The target is an Immunity protein 63 domain-containing protein from Actinomycetes, possibly a single domain of it. Its binding site spans strands, loops and helices, with aromatic side chains set among charged ones.

Target sequence: MTITVSDVMPAARDIAAKLEVSVRRVIAFSACSDFSTYVDIDGDGLHWIVAERAGREVKRRTTDSIDELMHWLAVEVTFQMAGEWAWEQRSRFPEREVTGTDRLAKQVELLRRLDGSWAVQAQAEYDDAYSPAFG

The starting binder is a helical miniprotein of 74 residues: SEEEEKKLLIVKYKVKQAFAFKGLSPELLKEVDELLSKVKVDKIEDLEELIKKIIKAPYPEIKKLIDEFKEVLQ

The predicted pose of the binder on its target:
């Protein structure tokens, strides 16, 4: 028998602890809301899936590496956390301008708490893809 | 058609990602999910236009864009 759910949970719990969130925000094993991310594990590997509520898949990634799976999960949860942070900043401090650059910097900061290489990669990808759009 | 339904699914995902990037609360993101569940293939072009507006809009206009999304569904 290869990798199971119990094999991936220690890494997911570590991410949750470092981000101070419930492990349920980091990893799920079935679709629970529209376009939620979940993990499926079978003989072909570790599958990271985005699906609509009805189970129709939008996007799928497959890996043999628990670390690579955790990287994808970390990007997703930190994306959500940075968005919540941006909303809270504007709601609590209406005079404060929160830019797309500020939001991306927040996500990179959250990723750095987990893994420096994940943060470096996220910064590079955002510089290439989003910098002009969020200016 | 099956092609249109697949395109609708992808466009719905892009709408959600665009709103999420702009920094909605969890409660508002849940509201966006509810609205997306009602969308049909005849609204694909309206959603594609909405994505463009979300990307360009400053943060204070986010609630207006959610209201506009509701109008697309009517």
């Amino acid at each position: 028998m290869t990798i199971t759910v119990s094999d991936v949970m220690p890494a997911a719990r570590d991410i949750a602890a470092k981000l101070e969130v419930s492990v349920r925000r980091v990893i799920a094993f079935s679709a629970c809301s529209d376009f939620s991310t979940y993990v499926d594990i079978d003989g072909d590997g570790l599958h990271w899936i985005v699906a609509e509520r009805a189970g129709r898949e939008v996007k799928r990634r497959t890996t043999d590496s628990i670390d690579e799976l955790m990287h994808w999960l970390a990007v997703e949860v930190t994306f959500q956390m940075a968005g919540e942070w941006a909303w809270e900043q504007r709601s609590r401090f209406p005079e404060r301008e929160v830019t797309g650059t500020d939001r991306l910097a927040k996500q990179v900061e959250l990723l750095r708490r987990l893994d420096g290489s994940w943060a470096v990669q996220a910064q590079a990808e955002y510089d290439d893809a989003y910098s002009p759009a969020f200016g | 058609s099956e092609e249109e339904e697949k395109k609708l699914l992808i466009v719905k995902y892009k709408v959600k990602q665009a709103f999420a990037f702009k920094g909605l609360s969890p409660e508002l993101l849940k509201e966006v999910d509810e609205l997306l569940s009602k969308v049909k293939v005849d609204k694909i072009e309206d959603l594609e236009e909405l994505i463009k507006k979300i990307i360009k809009a400053p943060y204070p206009e986010i609630k207006k864009l959610i209201d506009e999304f509701k109008e697309v569904l009517q």

Binder helix 1 supplies most of the interface, running from target F35 and V58 on the strands to F79 and R103 on the helices. The loop after it meets target W87, and helix 4 reaches target R90. All structures and binding effects here are computed, and none has been measured. Each design is made by mutating the template, meaning the best binder so far.

What Y13->Q produces is far weaker predicted binding. In the template, Y13 rests against target F35, V50 and V58, whereas the glutamine design cannot be placed reliably on the target. A smaller, polar side chain probably cannot cover this hydrophobic patch as the ring does.

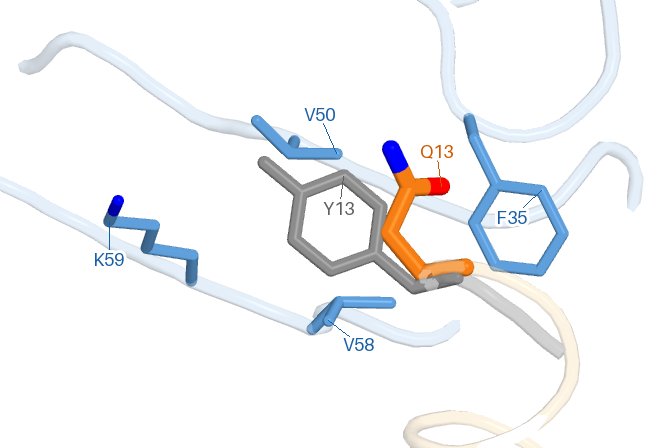
Y13->Q laid onto the template's pose, with the old side chain gray, the new one orange, and target F35, V50, V58 and K59 blue. Each close-up shows one of several predicted models, with close polar atoms joined by dashes; a bond that most other predictions lack is treated as absent in the text.

L24->A is a predicted loss for binding. The loop leucine only grazes target G83 and W87, and alanine keeps no lasting contact, although binder Y59 picks up target A86. Leucine may contribute through that light touch or by shaping the loop.

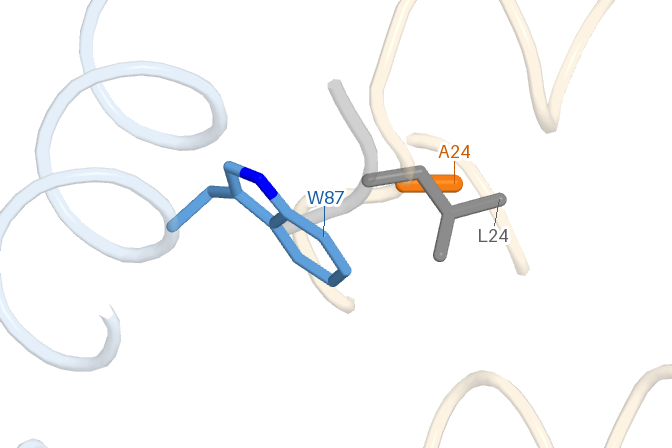
L24->A beside target W87.

With L24->F, S25->T, L28->M and D33->A, the binder is expected to hold the target less avidly. F24 and M28 settle against target W87 and A33 against D34, but position 25 lets go of W87. Binder L9 also loses target V58, and binder F21 loses L104, so the new packing may come at the expense of helix 1.

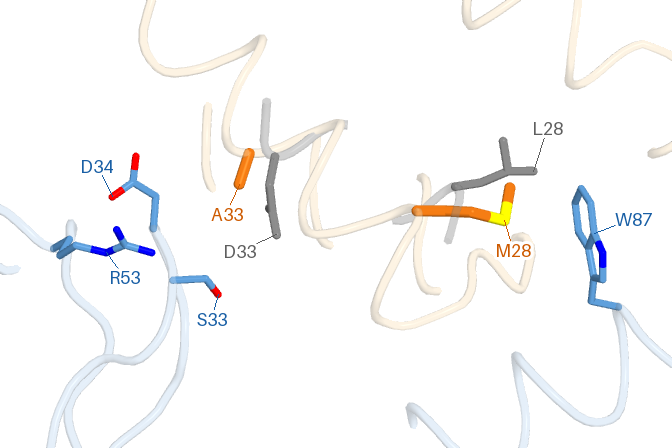
D33->A and L28->M with target S33, D34, R53 and W87.

Per the model, binding after L24->W moves downward relative to the template. Despite its size, tryptophan merely brushes target W87, and the backbone hydrogen bond from binder K22 to target R90 disappears. The bulky ring may unsettle the neighbouring backbone.

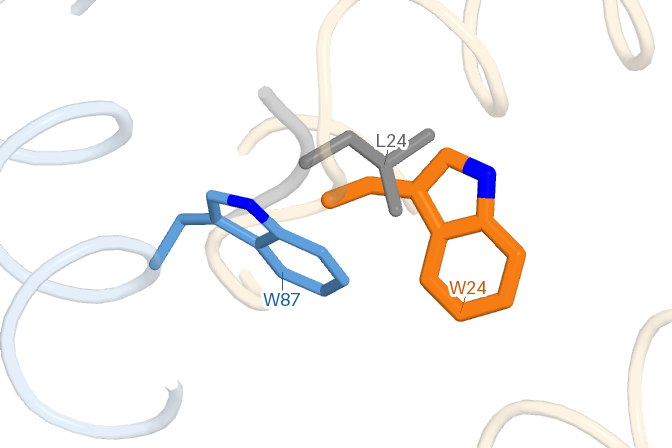
L24->W beside target W87.

Y59->F produces essentially unaltered predicted binding, and the template keeps its tyrosine. Phenylalanine lies against target R90 just as tyrosine does, and adds T99 and G100 to no evident benefit. The hydroxyl therefore seems dispensable.

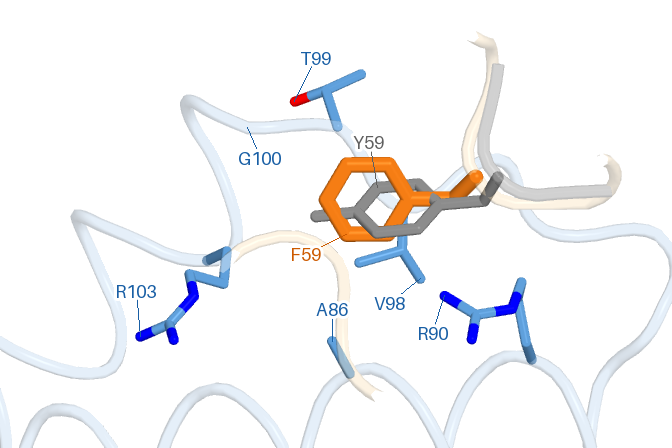
Y59->F among target A86, R90, T99 and G100.

Together, A20->W, S37->H and Y59->E are a large loss for modelled binding. In the template, A20 sits against target F79, S37 skims D34 and R53, and Y59 leans on R90. No dependable bound arrangement emerges for this design. Crowding by tryptophan and removal of the ring at 59 are both plausible causes, but they cannot be separated.

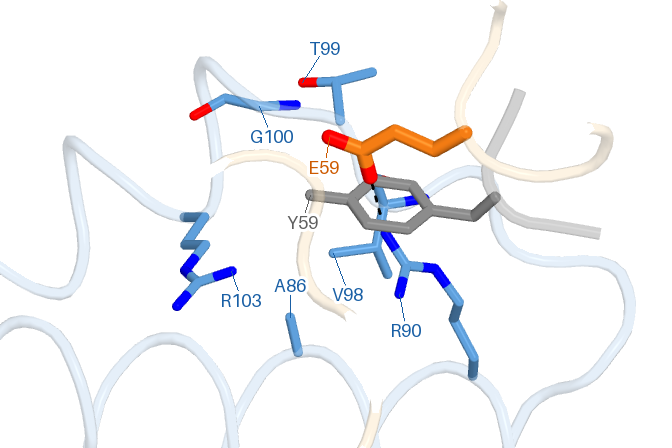
Y59->E with target A86, R90, G100 and R103.

With F21->Y, L24->Y and D33->K, the binder is predicted to bind much as before, so the template stands. Position 21 keeps target F79 but exchanges R103, L104 and F134 for G100 and Y130. Y24 now meets target W87 and K33 meets D34, while binder K16 loses its hydrogen bond to the D34 backbone. Gains and losses may roughly cancel.

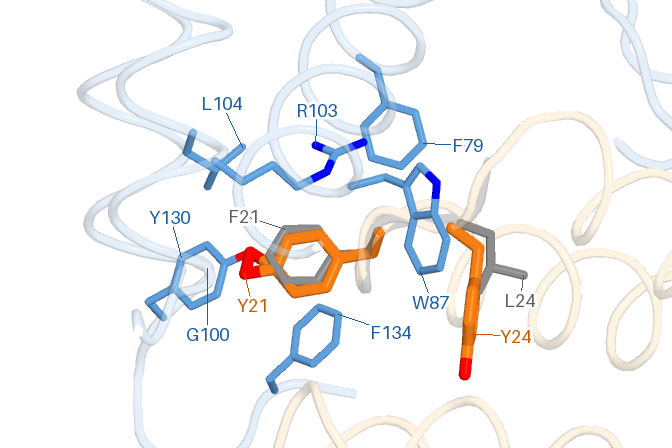
F21->Y and L24->Y with target F79, W87, G100, R103 and Y130.

Computed binding after K16->M moves sharply downward. Lysine lies along target F35 and donates a hydrogen bond to the backbone of target D34, while the methionine design has no trustworthy placement. Methionine offers a similar nonpolar stem but no donor, which suggests that the charged tip matters in this template.

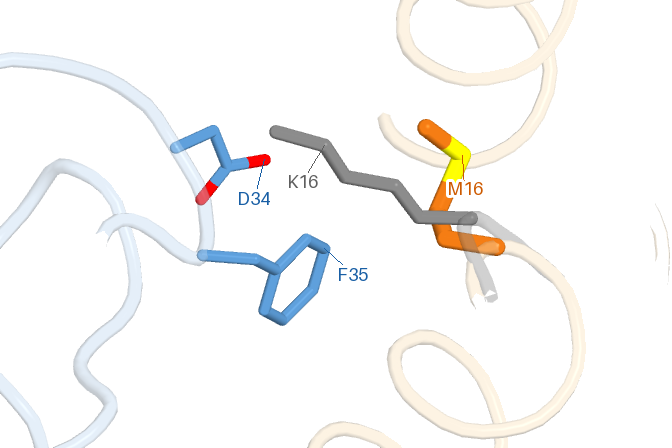
K16->M beside target D34 and F35.

What A20->M produces is tighter predicted binding, and this design becomes the template. Both side chains touch target F79, but now binder Q17 does too. The longer, flexible methionine probably fills space beside the aromatic ring that alanine leaves empty.

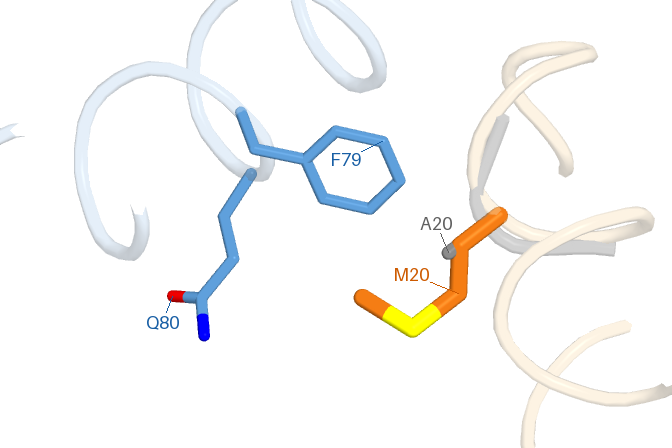
A20->M beside target F79 and Q80.

The combination of E2->S, S25->P and L28->H is a predicted loss against the new template. Positions 2 and 28 stay clear of the target, and proline keeps serine's contact with target W87. Binder M20 gains target Q80, and binder L24 and K63 gain W87, but the backbone hydrogen bond from binder G23 to target R90 is lost. Proline may constrain the loop unfavorably.

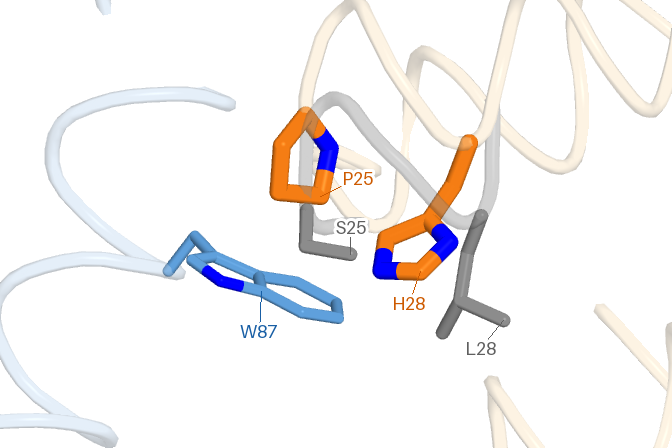
S25->P and L28->H near target W87.

With S25->A, the model suggests, the binder may well bind less avidly. Serine and alanine both rest on target W87, so the contacts do not explain the difference.

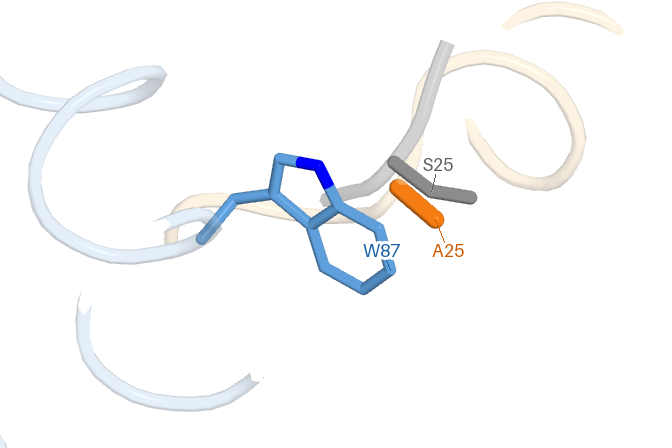
S25->A beside target W87.

Per the model, binding after L9->F, Y13->R, K22->Y and I55->F falls far below the template's, with no credible pose for the complex. The original L9 and Y13 cover the patch around target F35 and V58, K22 makes a backbone hydrogen bond to R90, and I55 touches A133 and F134. Losing Y13 is a likely contributor, given the glutamine result, though the other mutations may share the blame.

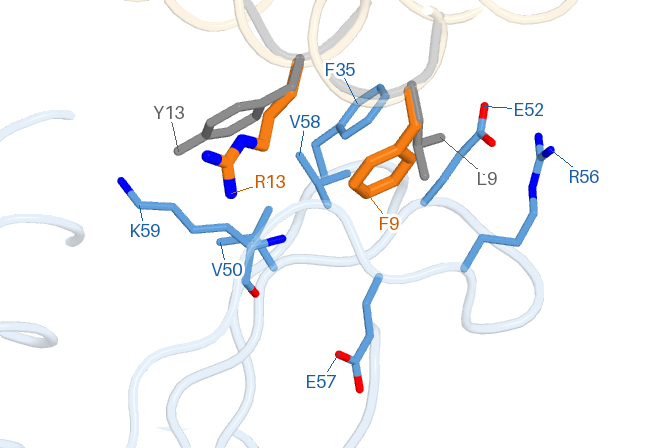
L9->F and Y13->R laid onto the template's pose, with target F35, V50, E52, R56 and V58.

What M20->D, L24->V and S37->K produce is much weaker computed binding. D20 stays on target F79 and adds a salt bridge and a backbone hydrogen bond to R103, while V24 and K37 only graze the target. Binder Q17 shifts from target F79 to F134, binder F21 stops packing against R103, and binder K12 loses its salt bridge to E52. Burying a carboxylate beside an aromatic ring probably costs more than the new ion pair returns.

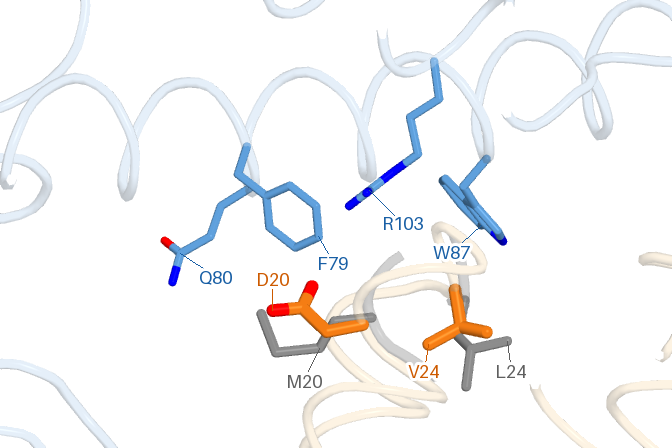
M20->D and L24->V with target F79, Q80, W87 and R103.

The set S25->L, D33->K, S37->W and Y59->D is a heavy loss for predicted binding. L25 retains target W87, K33 closes on D34, W37 reaches E52 and R53, and D59 adds a salt bridge to R90. Binder L9 does lose target F35, but the contacts otherwise look favorable and do not readily explain so large a drop.

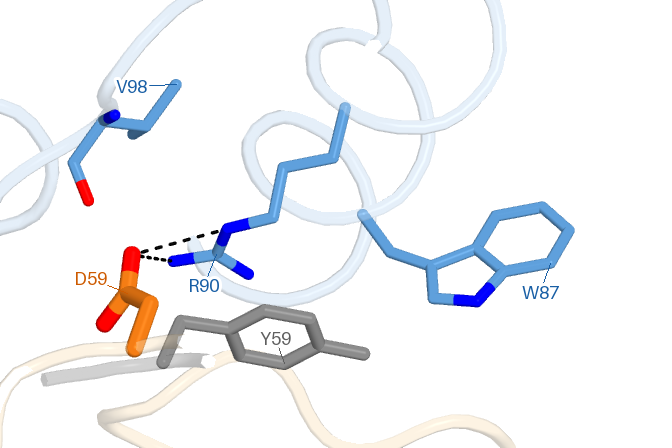
Y59->D with target W87, R90 and V98.

With L24->I, D33->W and I55->M, the binder is expected to bind less avidly. Position 24 still just brushes target W87, W33 spreads over D34 and F35, and position 55 moves from A133 and F134 to Y130, which binder F21 also picks up. Binder K12 loses its salt bridge to target E52, and binder Q17 leaves F79. The added contacts may come with a poorer seating of helix 1.

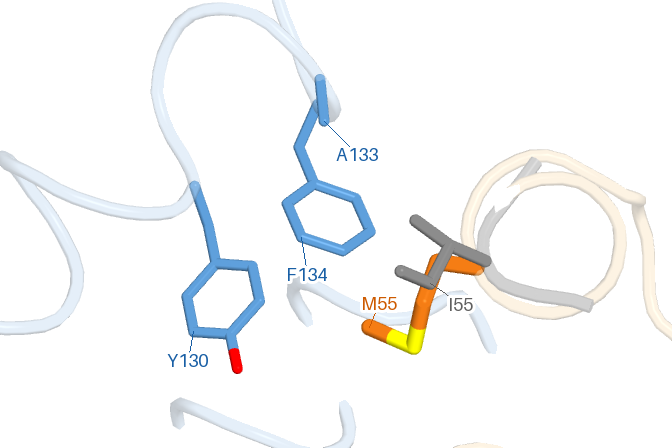
I55->M with target Y130, A133 and F134.

Modelled binding after Q17->R, L24->V and I51->K moves upward, and all three enter the template. Arginine keeps glutamine's contact with target F79 and adds a salt bridge to E76. V24 touches target W87 as lightly as leucine does, and position 51 remains off the interface. Binder M20 gains target Q80, while binder K12 gives up its salt bridge to E52. Arginine, with a stem for the ring and a charge for the acid, is a plausible source of the gain, but it is not tested alone.

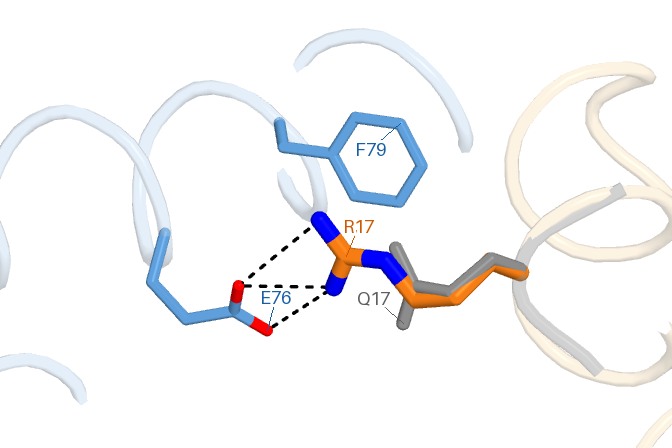
Q17->R beside target E76 and F79.

What F19->V, M20->I, D46->E and Y59->H produce is tighter predicted binding, and all four are carried forward. Isoleucine keeps methionine's contacts with target F79 and Q80. Histidine lies against target R90 as tyrosine does and adds a hydrogen bond to it. Positions 19 and 46 make no lasting target contact before or after. The new bond may help, as may a stiffer side chain at 20, but no single mutation can be credited.

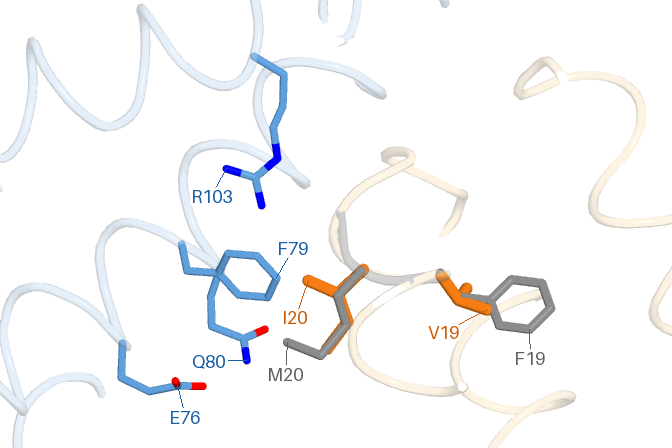
M20->I and F19->V with target E76, F79, Q80 and R103.

That design is the best of the series and is predicted to bind far better than the start. It differs from the start by Q17->R, F19->V, A20->I, L24->V, D46->E, I51->K and Y59->H, and its interface is modelled with confidence.

Final sequence: SEEEEKKLLIVKYKVKRAVIFKGVSPELLKEVDELLSKVKVDKIEELEELKKKIIKAPHPEIKKLIDEFKEVLQ

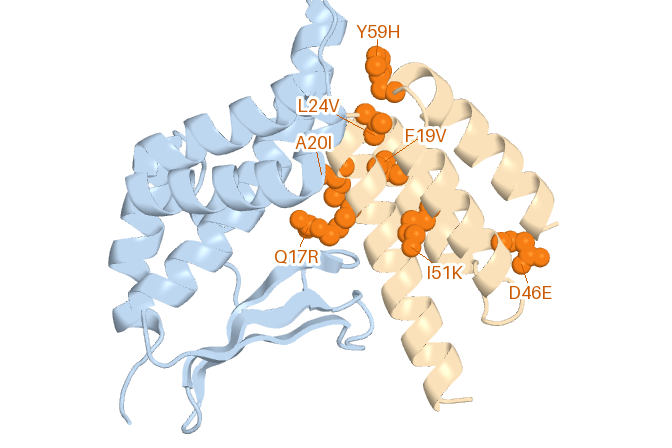
The final complex, with the target pale blue, the binder pale orange, and side chains that differ from the start as orange spheres.

The predictions favor a binder that lays one helix across two hydrophobic patches. Around target F35 and V58, they favor leucine at binder position 9, an aromatic ring at 13, and a lysine at 16 that can hydrogen bond to the backbone of target D34. Binder E5 pairs with target R56 at the edge. Around target F79, they favor a medium-sized hydrophobic side chain at 20 and an aromatic one at 21, with the best designs adding an arginine at 17 that reaches target E76.

Near target W87 and R90, the preferred binder keeps the backbone hydrogen bonds from K22 and G23 to R90, with leucine or valine at 24, serine at 25, and a ring at 59, histidine in the best design. The predictions argue against glutamine at 13, methionine at 16, alanine or tryptophan at 24, and alanine at 25. Acidic residues at 20 or 59 also look best avoided: although tried only alongside other mutations, they appear solely in designs predicted to be far weaker, even when they form a salt bridge with a target arginine.